Designing a minibinder for a Legionella short chain dehydrogenase

The target is a short chain dehydrogenase from Legionella.

Target sequence: MKSIAWITGAALGIGKEVALEMHRRGYQLILSDYNETALREVADATQADMIPFDVLDKHANKAAGEKILAKYGYVILCFLMQENMNRLT

Starting binder sequence: DEIELSDEDFKKILEFGSEFPKFKSSEEDFKELISVALEVIKKRGLKILKIKEREYDVDYDDKKHDVRQVILAFSSKGKPTAIFVTYFKPEQ

All structures and outcomes below are computed predictions, plausible but not confirmed by experiment.

1. Problem: Binder Ile13, in the first helix, touches target Met85, while loop residue Ser25 hydrogen-bonds to the backbone of target Ile76. What does Ile13Gly + Ser25Trp do? Solution: The mutant is predicted to be tolerated, and the starting sequence remains the working design. Gly13 has no steady partner and Trp25 only grazes target Ser3, so the old contacts seem dispensable here.

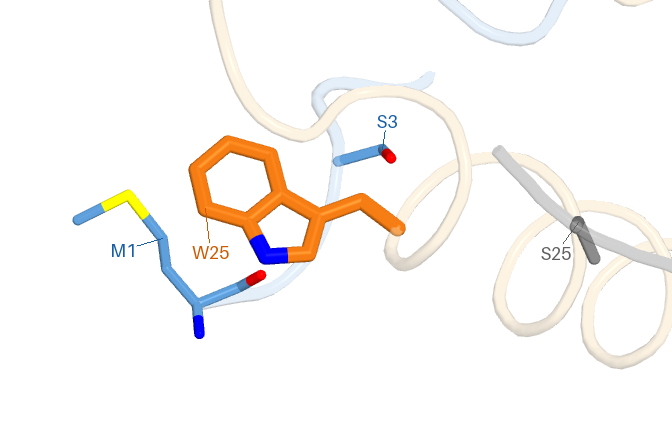
Ser25Trp, with the old binder overlaid on the new pose: old side chain gray, new one orange, and target Met1 and Ser3 blue. Here and below, any dashes link polar atoms that lie close in one sampled model; only those that persist from model to model count as bonds in the text.

2. Problem: Binder loop residue Phe23 nestles among target Trp6, Gly65, Ile68, Leu69 and Val75. Binder Lys12 grazes target Leu88, and Thr81, in the binder's third strand, meets target Glu83. How does Lys12Tyr + Phe23Met + Thr81Met fare? Solution: Predicted affinity is about unchanged, and the working design stays. The pose shifts, with Met23 keeping only target Trp6 and Val75 and Met81 meeting target Gln82. A hydrogen bond from Tyr12 to the backbone of target Leu56 may offset the lost packing.

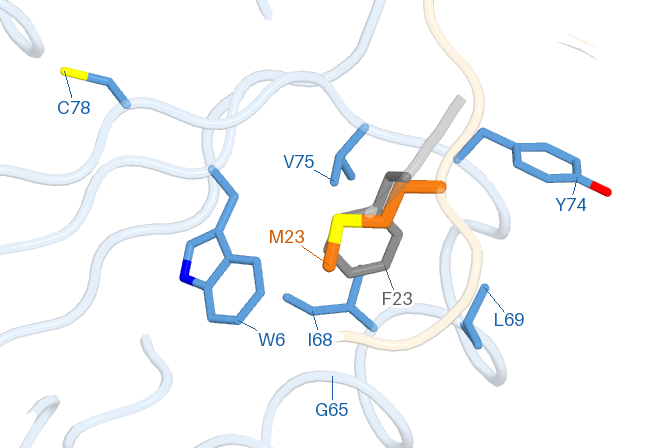
Phe23Met among target Trp6, Gly65, Ile68, Leu69 and Val75.

3. Problem: Binder Glu8 and Asp9, in the first helix, lack steady target contacts, and third-strand Pro80 brushes target Met85. What follows from Glu8Lys + Asp9Gln + Pro80Ile? Solution: Predicted affinity increases, and this becomes the working design. Lys8 and Gln9 remain unengaged, but Ile80 pairs its backbone with target Glu83, and the strand pairing slides by one residue. Replacing proline supplies a backbone NH and may favor a regular strand, although no substitution is tested alone.

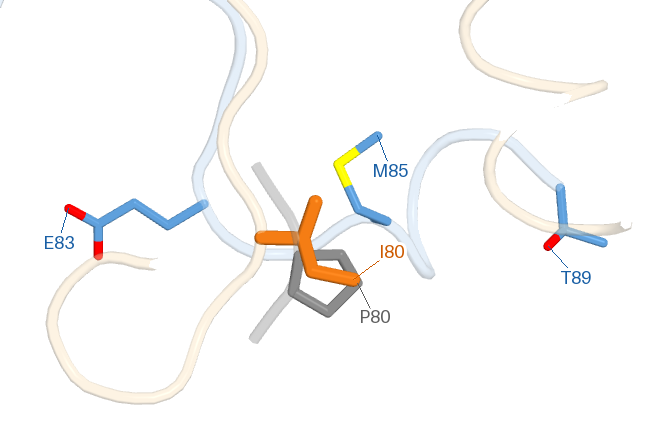
Pro80Ile beside target Glu83, Met85 and Thr89.

4. Problem: Binder loop residue Phe20 now rests against target Leu77 and Phe79, and third-strand Thr86 shares a backbone hydrogen bond with target Leu77. What about Phe20Leu + Thr86Pro? Solution: The pair is predicted to be damaging and is dropped. Leu20 keeps only target Phe79, while Pro86 touches target Leu77 without the bond. Proline's missing NH is a plausible cause.

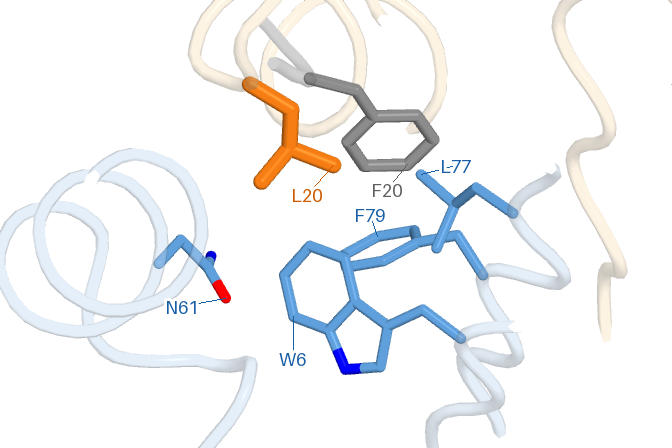
Phe20Leu with target Trp6, Asn61, Leu77 and Phe79.

5. Problem: Binder loop residue Leu46 touches target Ile14, and third-strand Ile83 lies against target Leu80. What is expected of Leu46Met + Ile83Asp? Solution: Predicted affinity decreases sharply, so neither is kept. Both new residues retain the old partners, but Asp83 puts a carboxylate against a hydrophobic side chain, probably shedding water without compensation.

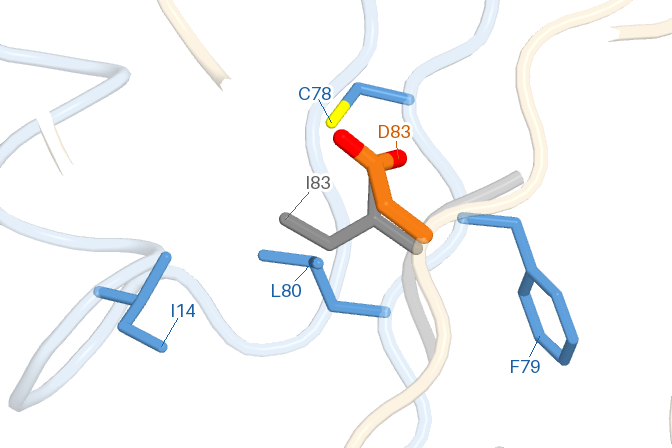
Ile83Asp near target Ile14, Cys78, Phe79 and Leu80.

6. Problem: Binder Glu19, in the first helix, forms a salt bridge with target Lys58. Binder Phe23 fills the pocket by target Trp6, and neighboring Lys24 pairs with the backbone of target Val75. How does Glu19His + Phe23Leu + Lys24Ala compare? Solution: It is predicted to be damaging and is set aside. His19 loses the bridge, Leu23 reaches only target Leu69, and Ala24 pairs with target Ile76 instead. Lost charge pairing and an emptier pocket may both contribute.

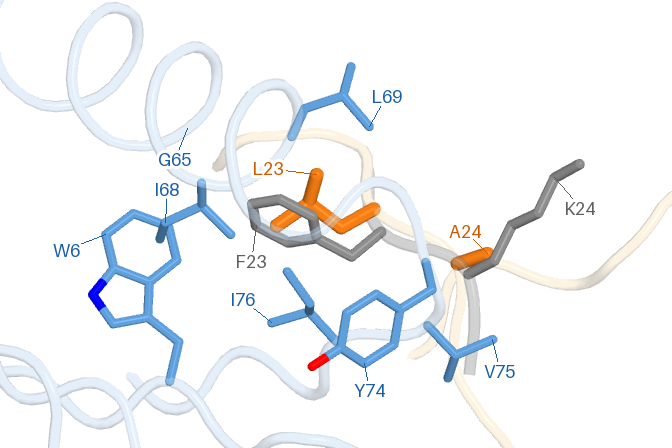
Phe23Leu + Lys24Ala with target Trp6, Leu69, Val75 and Ile76.

7. Problem: Binder Asp29, in the second helix, hydrogen-bonds to target Ser3 and Tyr27. In the binder's loop, Phe23 occupies its pocket and Ser26 skims target Ser3 and Tyr74. What does Phe23Ile + Ser26Ile + Asp29Ala bring? Solution: A large decrease in predicted affinity rules it out. Ile23 disengages, Ile26 makes only glancing contacts, and Ala29 merely touches target Tyr27. The binder apparently loses hydrophobic and polar anchors together.

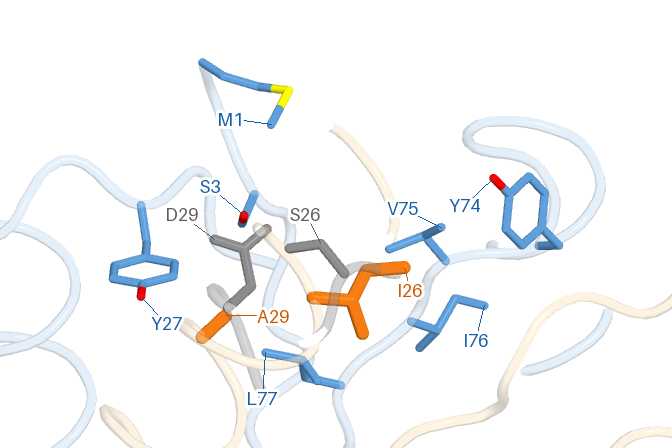
Ser26Ile + Asp29Ala near target Ser3, Tyr27, Tyr74 and Val75.

8. Problem: Binder Phe20 contacts target Leu77 and Phe79, while binder Ile83 meets target Leu80 and binder Thr86 pairs with target Leu77. What happens with Phe20Met + Ile83Trp + Thr86Phe? Solution: This mutant is predicted to be severely damaging and is discarded. Met20 adds target Trp6 and Asn61, Trp83 moves to target Met81, Met85 and Leu88, and Phe86 trades its backbone bond for contact with target Cys78. The bulky rings may disturb the strand's alignment.

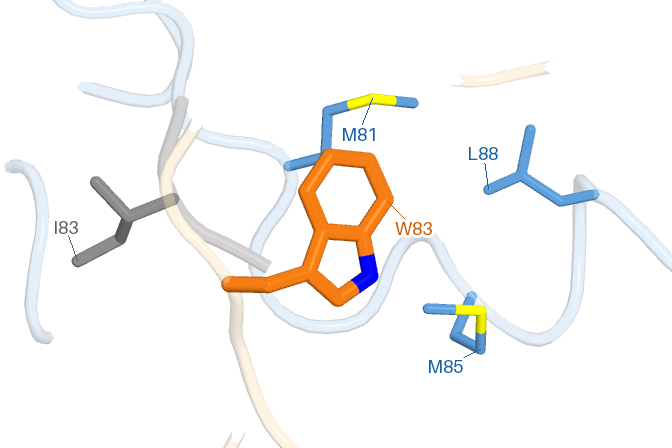
Ile83Trp with target Met81, Met85 and Leu88, the old binder overlaid on the new pose.

9. Problem: Binder Lys24 and Phe84 pair with the backbones of target Val75 and Phe79, respectively, and binder Ile83 touches target Leu80. Where does Lys24Ile + Ile83Trp + Phe84Val lead? Solution: Predicted affinity decreases greatly, and the working design stands. Trp83 reaches target Ile14, Gly15, Val18 and Met81, but binder Ile24 and Val84 lose their backbone bonds. Accommodating tryptophan may again come at the expense of pairing.

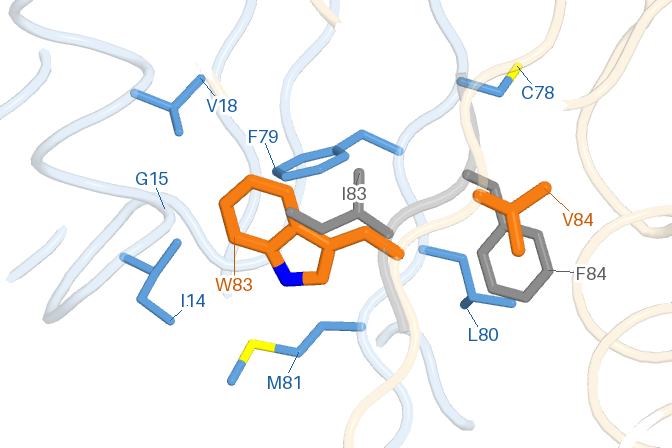
Ile83Trp + Phe84Val with target Ile14, Val18, Phe79 and Met81.

10. Problem: Binder Asp29 hydrogen-bonds to target Tyr27 and to the side chain and backbone of target Ser3. Binder Lys79, in the third strand, touches target Glu83. What does Asp29Thr + Lys79Asn change? Solution: Predicted affinity decreases, and the pair is dropped. Of those bonds, Thr29 keeps only that to the Ser3 side chain, while Asn79 moves to target Asn84. A hydroxyl probably cannot sustain the carboxylate's network.

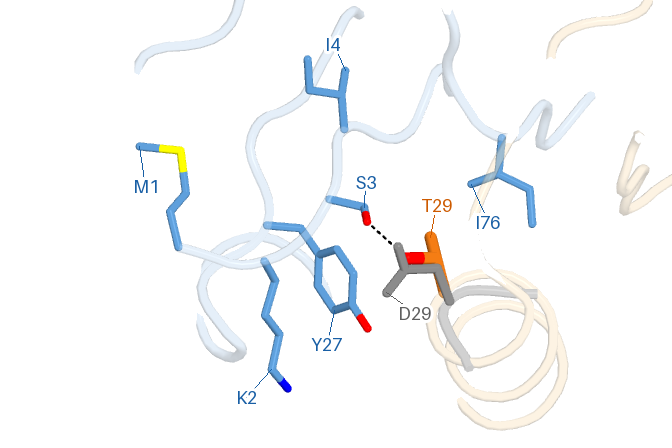
Asp29Thr beside target Ser3, Tyr27 and Ile76.

11. Problem: Binder Phe20 leans on target Leu77 and Phe79, and binder Thr81 on target Leu80. How does Phe20Leu + Thr81Trp fare? Solution: It is predicted to be advantageous and becomes the working design. Leu20 keeps only target Phe79, but Trp81 spreads across target Leu80, Met81 and Gln82, and the binder's first helix gains contacts. The broad indole is a plausible contributor, though its effect is not isolated.

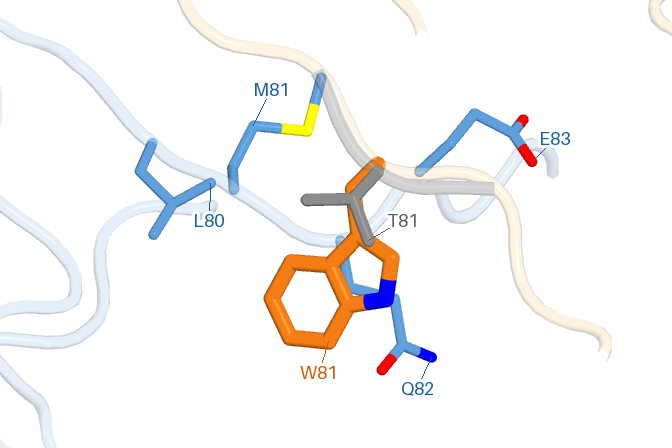
Thr81Trp with target Leu80, Met81, Gln82 and Glu83.

12. Problem: In the binder's first helix, Gln9 touches target Met85, and Phe16 spans target Phe79, Met81 and Leu88. Binder Leu20 also meets target Phe79. What comes of Gln9Ser + Phe16Leu + Leu20Ala? Solution: The combination is predicted to be damaging and is not kept. Ser9 shifts to target Glu83, Leu16 retains only target Met81, and Ala20 stays on target Phe79. Smaller side chains likely cover this hydrophobic patch less fully.

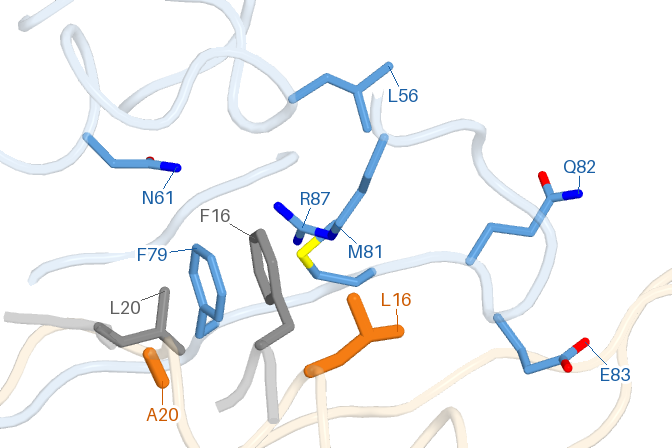
Phe16Leu + Leu20Ala near target Phe79 and Met81.

13. Problem: Binder Phe23 sits in its pocket. In the binder's second helix, Leu33 contacts target Met22, Ile76 and Cys78, while Arg44 forms a salt bridge with target Glu17. What about Phe23Ile + Leu33Trp + Arg44Tyr? Solution: Predicted affinity decreases steeply, leaving the working design in place. Trp33 reaches widely, including target Ala5, Ile7 and Val18, but Ile23 keeps only target Trp6 and Val75, and binder Tyr44 loses the bridge. Those losses, or crowding by tryptophan, may outweigh the added contact.

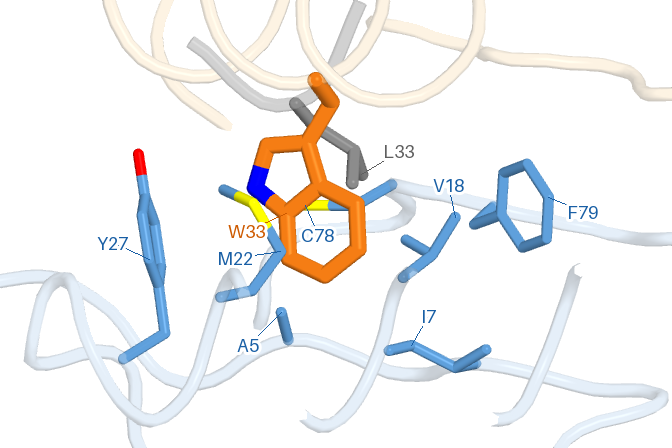
Leu33Trp among target Ala5, Ile7, Val18, Met22, Tyr27 and Cys78.

14. Problem: Binder Leu20, Arg44 and Lys79 engage target Phe79, Glu17 and Gln82, respectively. What does Leu20Tyr + Arg44Tyr + Lys79Met do? Solution: Predicted to be strongly damaging, it is discarded. Met79 keeps its partner, but Tyr20 has no steady contact, and Tyr44 replaces the salt bridge with a hydrogen bond while leaving target Gly13 and Ile14. Either tyrosine could be responsible.

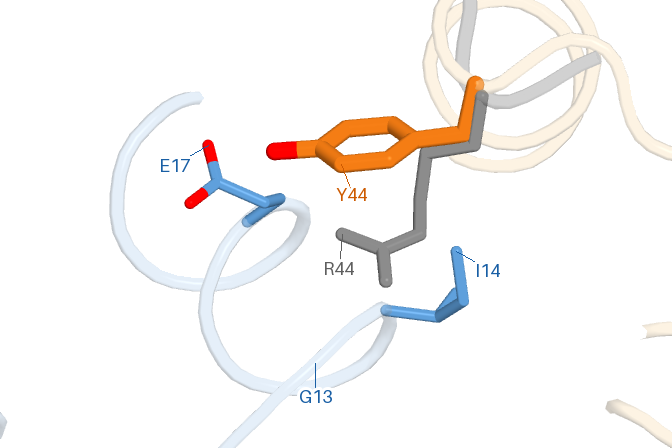
Arg44Tyr beside target Gly13, Ile14 and Glu17.

15. Problem: On the binder's second helix, Val36 faces target Val18, Glu21, Met22 and Arg25, while Val40 faces target Ile14, Glu17 and Val18. How does Val36Ile + Val40Leu compare? Solution: It is predicted to be tolerated, without displacing the working design. Ile36 loses only target Val18, and Leu40 keeps its partners. This surface seems to accept slightly larger aliphatic groups without rewarding them.

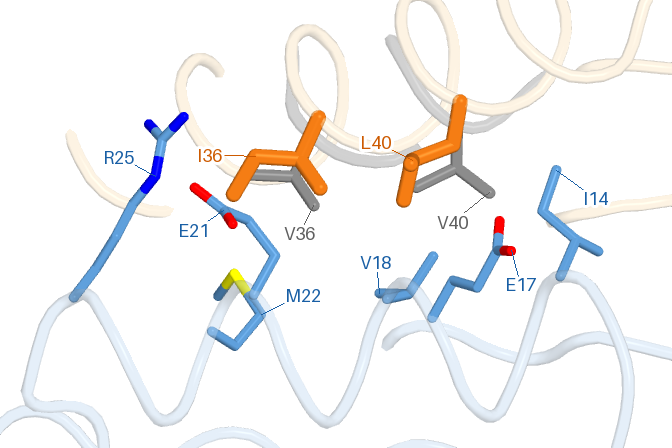
Val36Ile + Val40Leu facing target Ile14, Glu17, Val18, Glu21, Met22 and Arg25.

16. Problem: Binder Phe23 fills the pocket that includes target Gly65, and third-strand Val85 touches target Ile76. What follows from Phe23Leu + Val85Met? Solution: Predicted affinity decreases markedly, and both are dropped. Leu23 keeps all its partners except target Gly65, and Met85 moves to target Cys78. Losing the flat ring may matter, but these modest changes do not fully explain so large an effect.

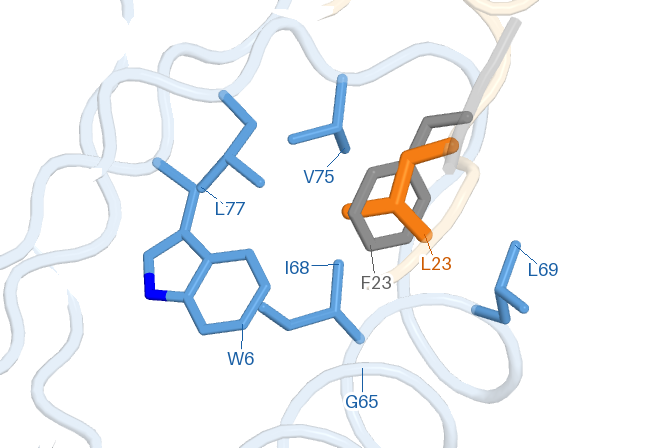
Phe23Leu among target Trp6, Gly65, Ile68, Leu69 and Val75.

17. Problem: In the binder's loop, Pro21 rests on target Trp6 and Gly65, while Ser25 hydrogen-bonds to target Ser3 and touches target Ile76. What is expected of Pro21Ile + Ser25Asp? Solution: The mutant is predicted to be highly damaging and is set aside. Ile21 loses steady contact, and Asp25 only skims target Ile76. Proline's rigid ring may be what shapes the loop to fit.

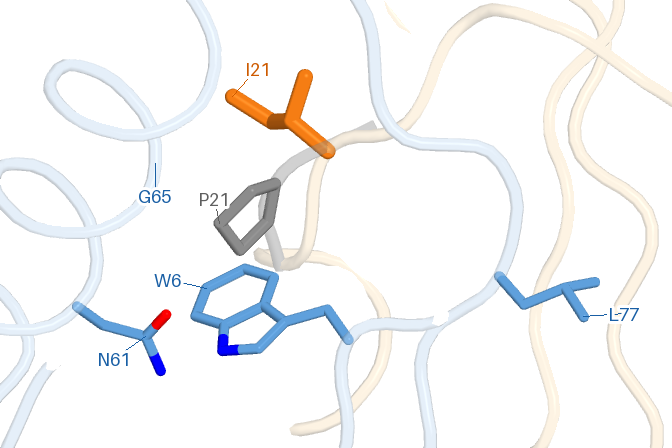
Pro21Ile near target Trp6, Asn61, Gly65 and Leu77.

18. Problem: Binder Phe16 covers target Phe79, Met81 and Leu88, sharing Phe79 with binder Leu20. What happens with Phe16Met + Leu20Met? Solution: Predicted affinity decreases, so the working design stays. Met20 preserves its contact, but Met16 holds only target Met81, as leucine did. This suggests that an aromatic ring spans the patch better.

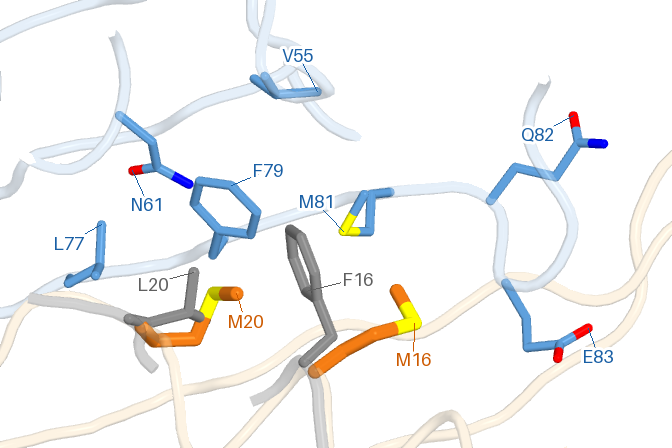
Phe16Met + Leu20Met with target Leu77, Phe79 and Met81.

19. Problem: Binder Val40 contacts target Ile14, Glu17 and Val18. Binder Phe84 lies against target Phe79 and Met81, pairing backbones with the former. What does Val40Met + Phe84Met bring? Solution: Predicted affinity holds about level, and the pair is not adopted. Both methionines preserve those contacts, including the backbone bond, so a flexible hydrophobic chain appears sufficient at either position.

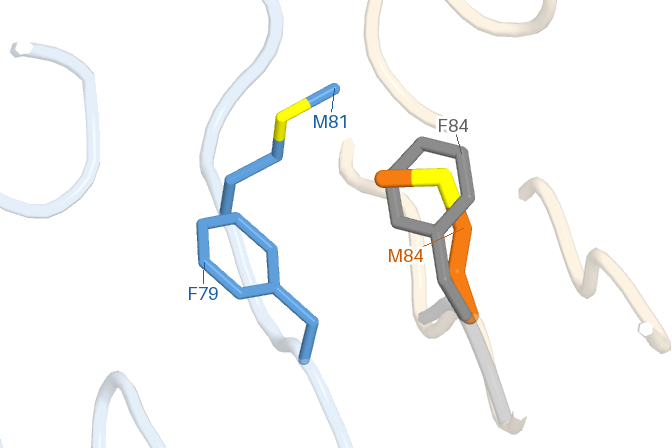
Phe84Met beside target Phe79 and Met81.

The best design is mutant 11, which carries Glu8Lys + Asp9Gln + Phe20Leu + Pro80Ile + Thr81Trp and is predicted to bind far better than the starting design.

Final binder sequence: DEIELSDKQFKKILEFGSELPKFKSSEEDFKELISVALEVIKKRGLKILKIKEREYDVDYDDKKHDVRQVILAFSSKGKIWAIFVTYFKPEQ

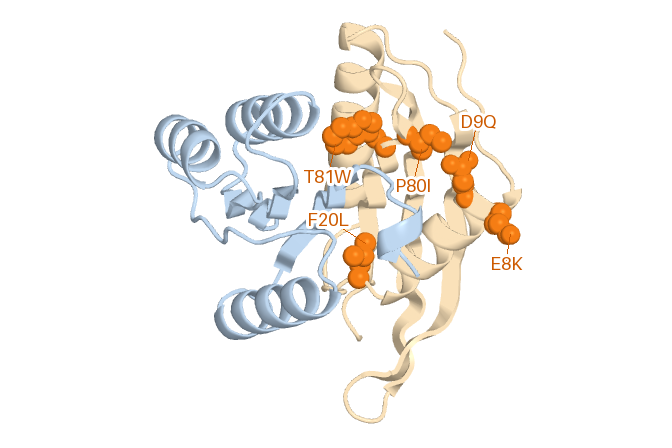
The final complex, with the target pale blue, the binder pale orange and side chains that differ from the start as orange spheres.

What does this target want from a binder? The predictions favor a strand that pairs with the target backbone from Phe79 to Glu83. On that binder strand they favor isoleucine at 80, tryptophan at 81, a moderate aliphatic group at 83, and phenylalanine or methionine at 84. In the binder's first helix and following loop, they favor an aromatic ring at 16, proline at 21 and phenylalanine at 23, although methionine at 23 is tolerated in one combination. The binder's second helix does best with aliphatic groups at 33, 36 and 40, flanked by Asp29, which hydrogen-bonds to target Ser3 and Tyr27, and by Arg44, which pairs with target Glu17.

The predictions disfavor proline in the binder's pairing strand, aspartate or tryptophan at 83, leucine or isoleucine at 23, and replacement of Asp29 or Arg44 with the neutral residues tried. Because every mutant combines substitutions, each of these preferences remains an inference.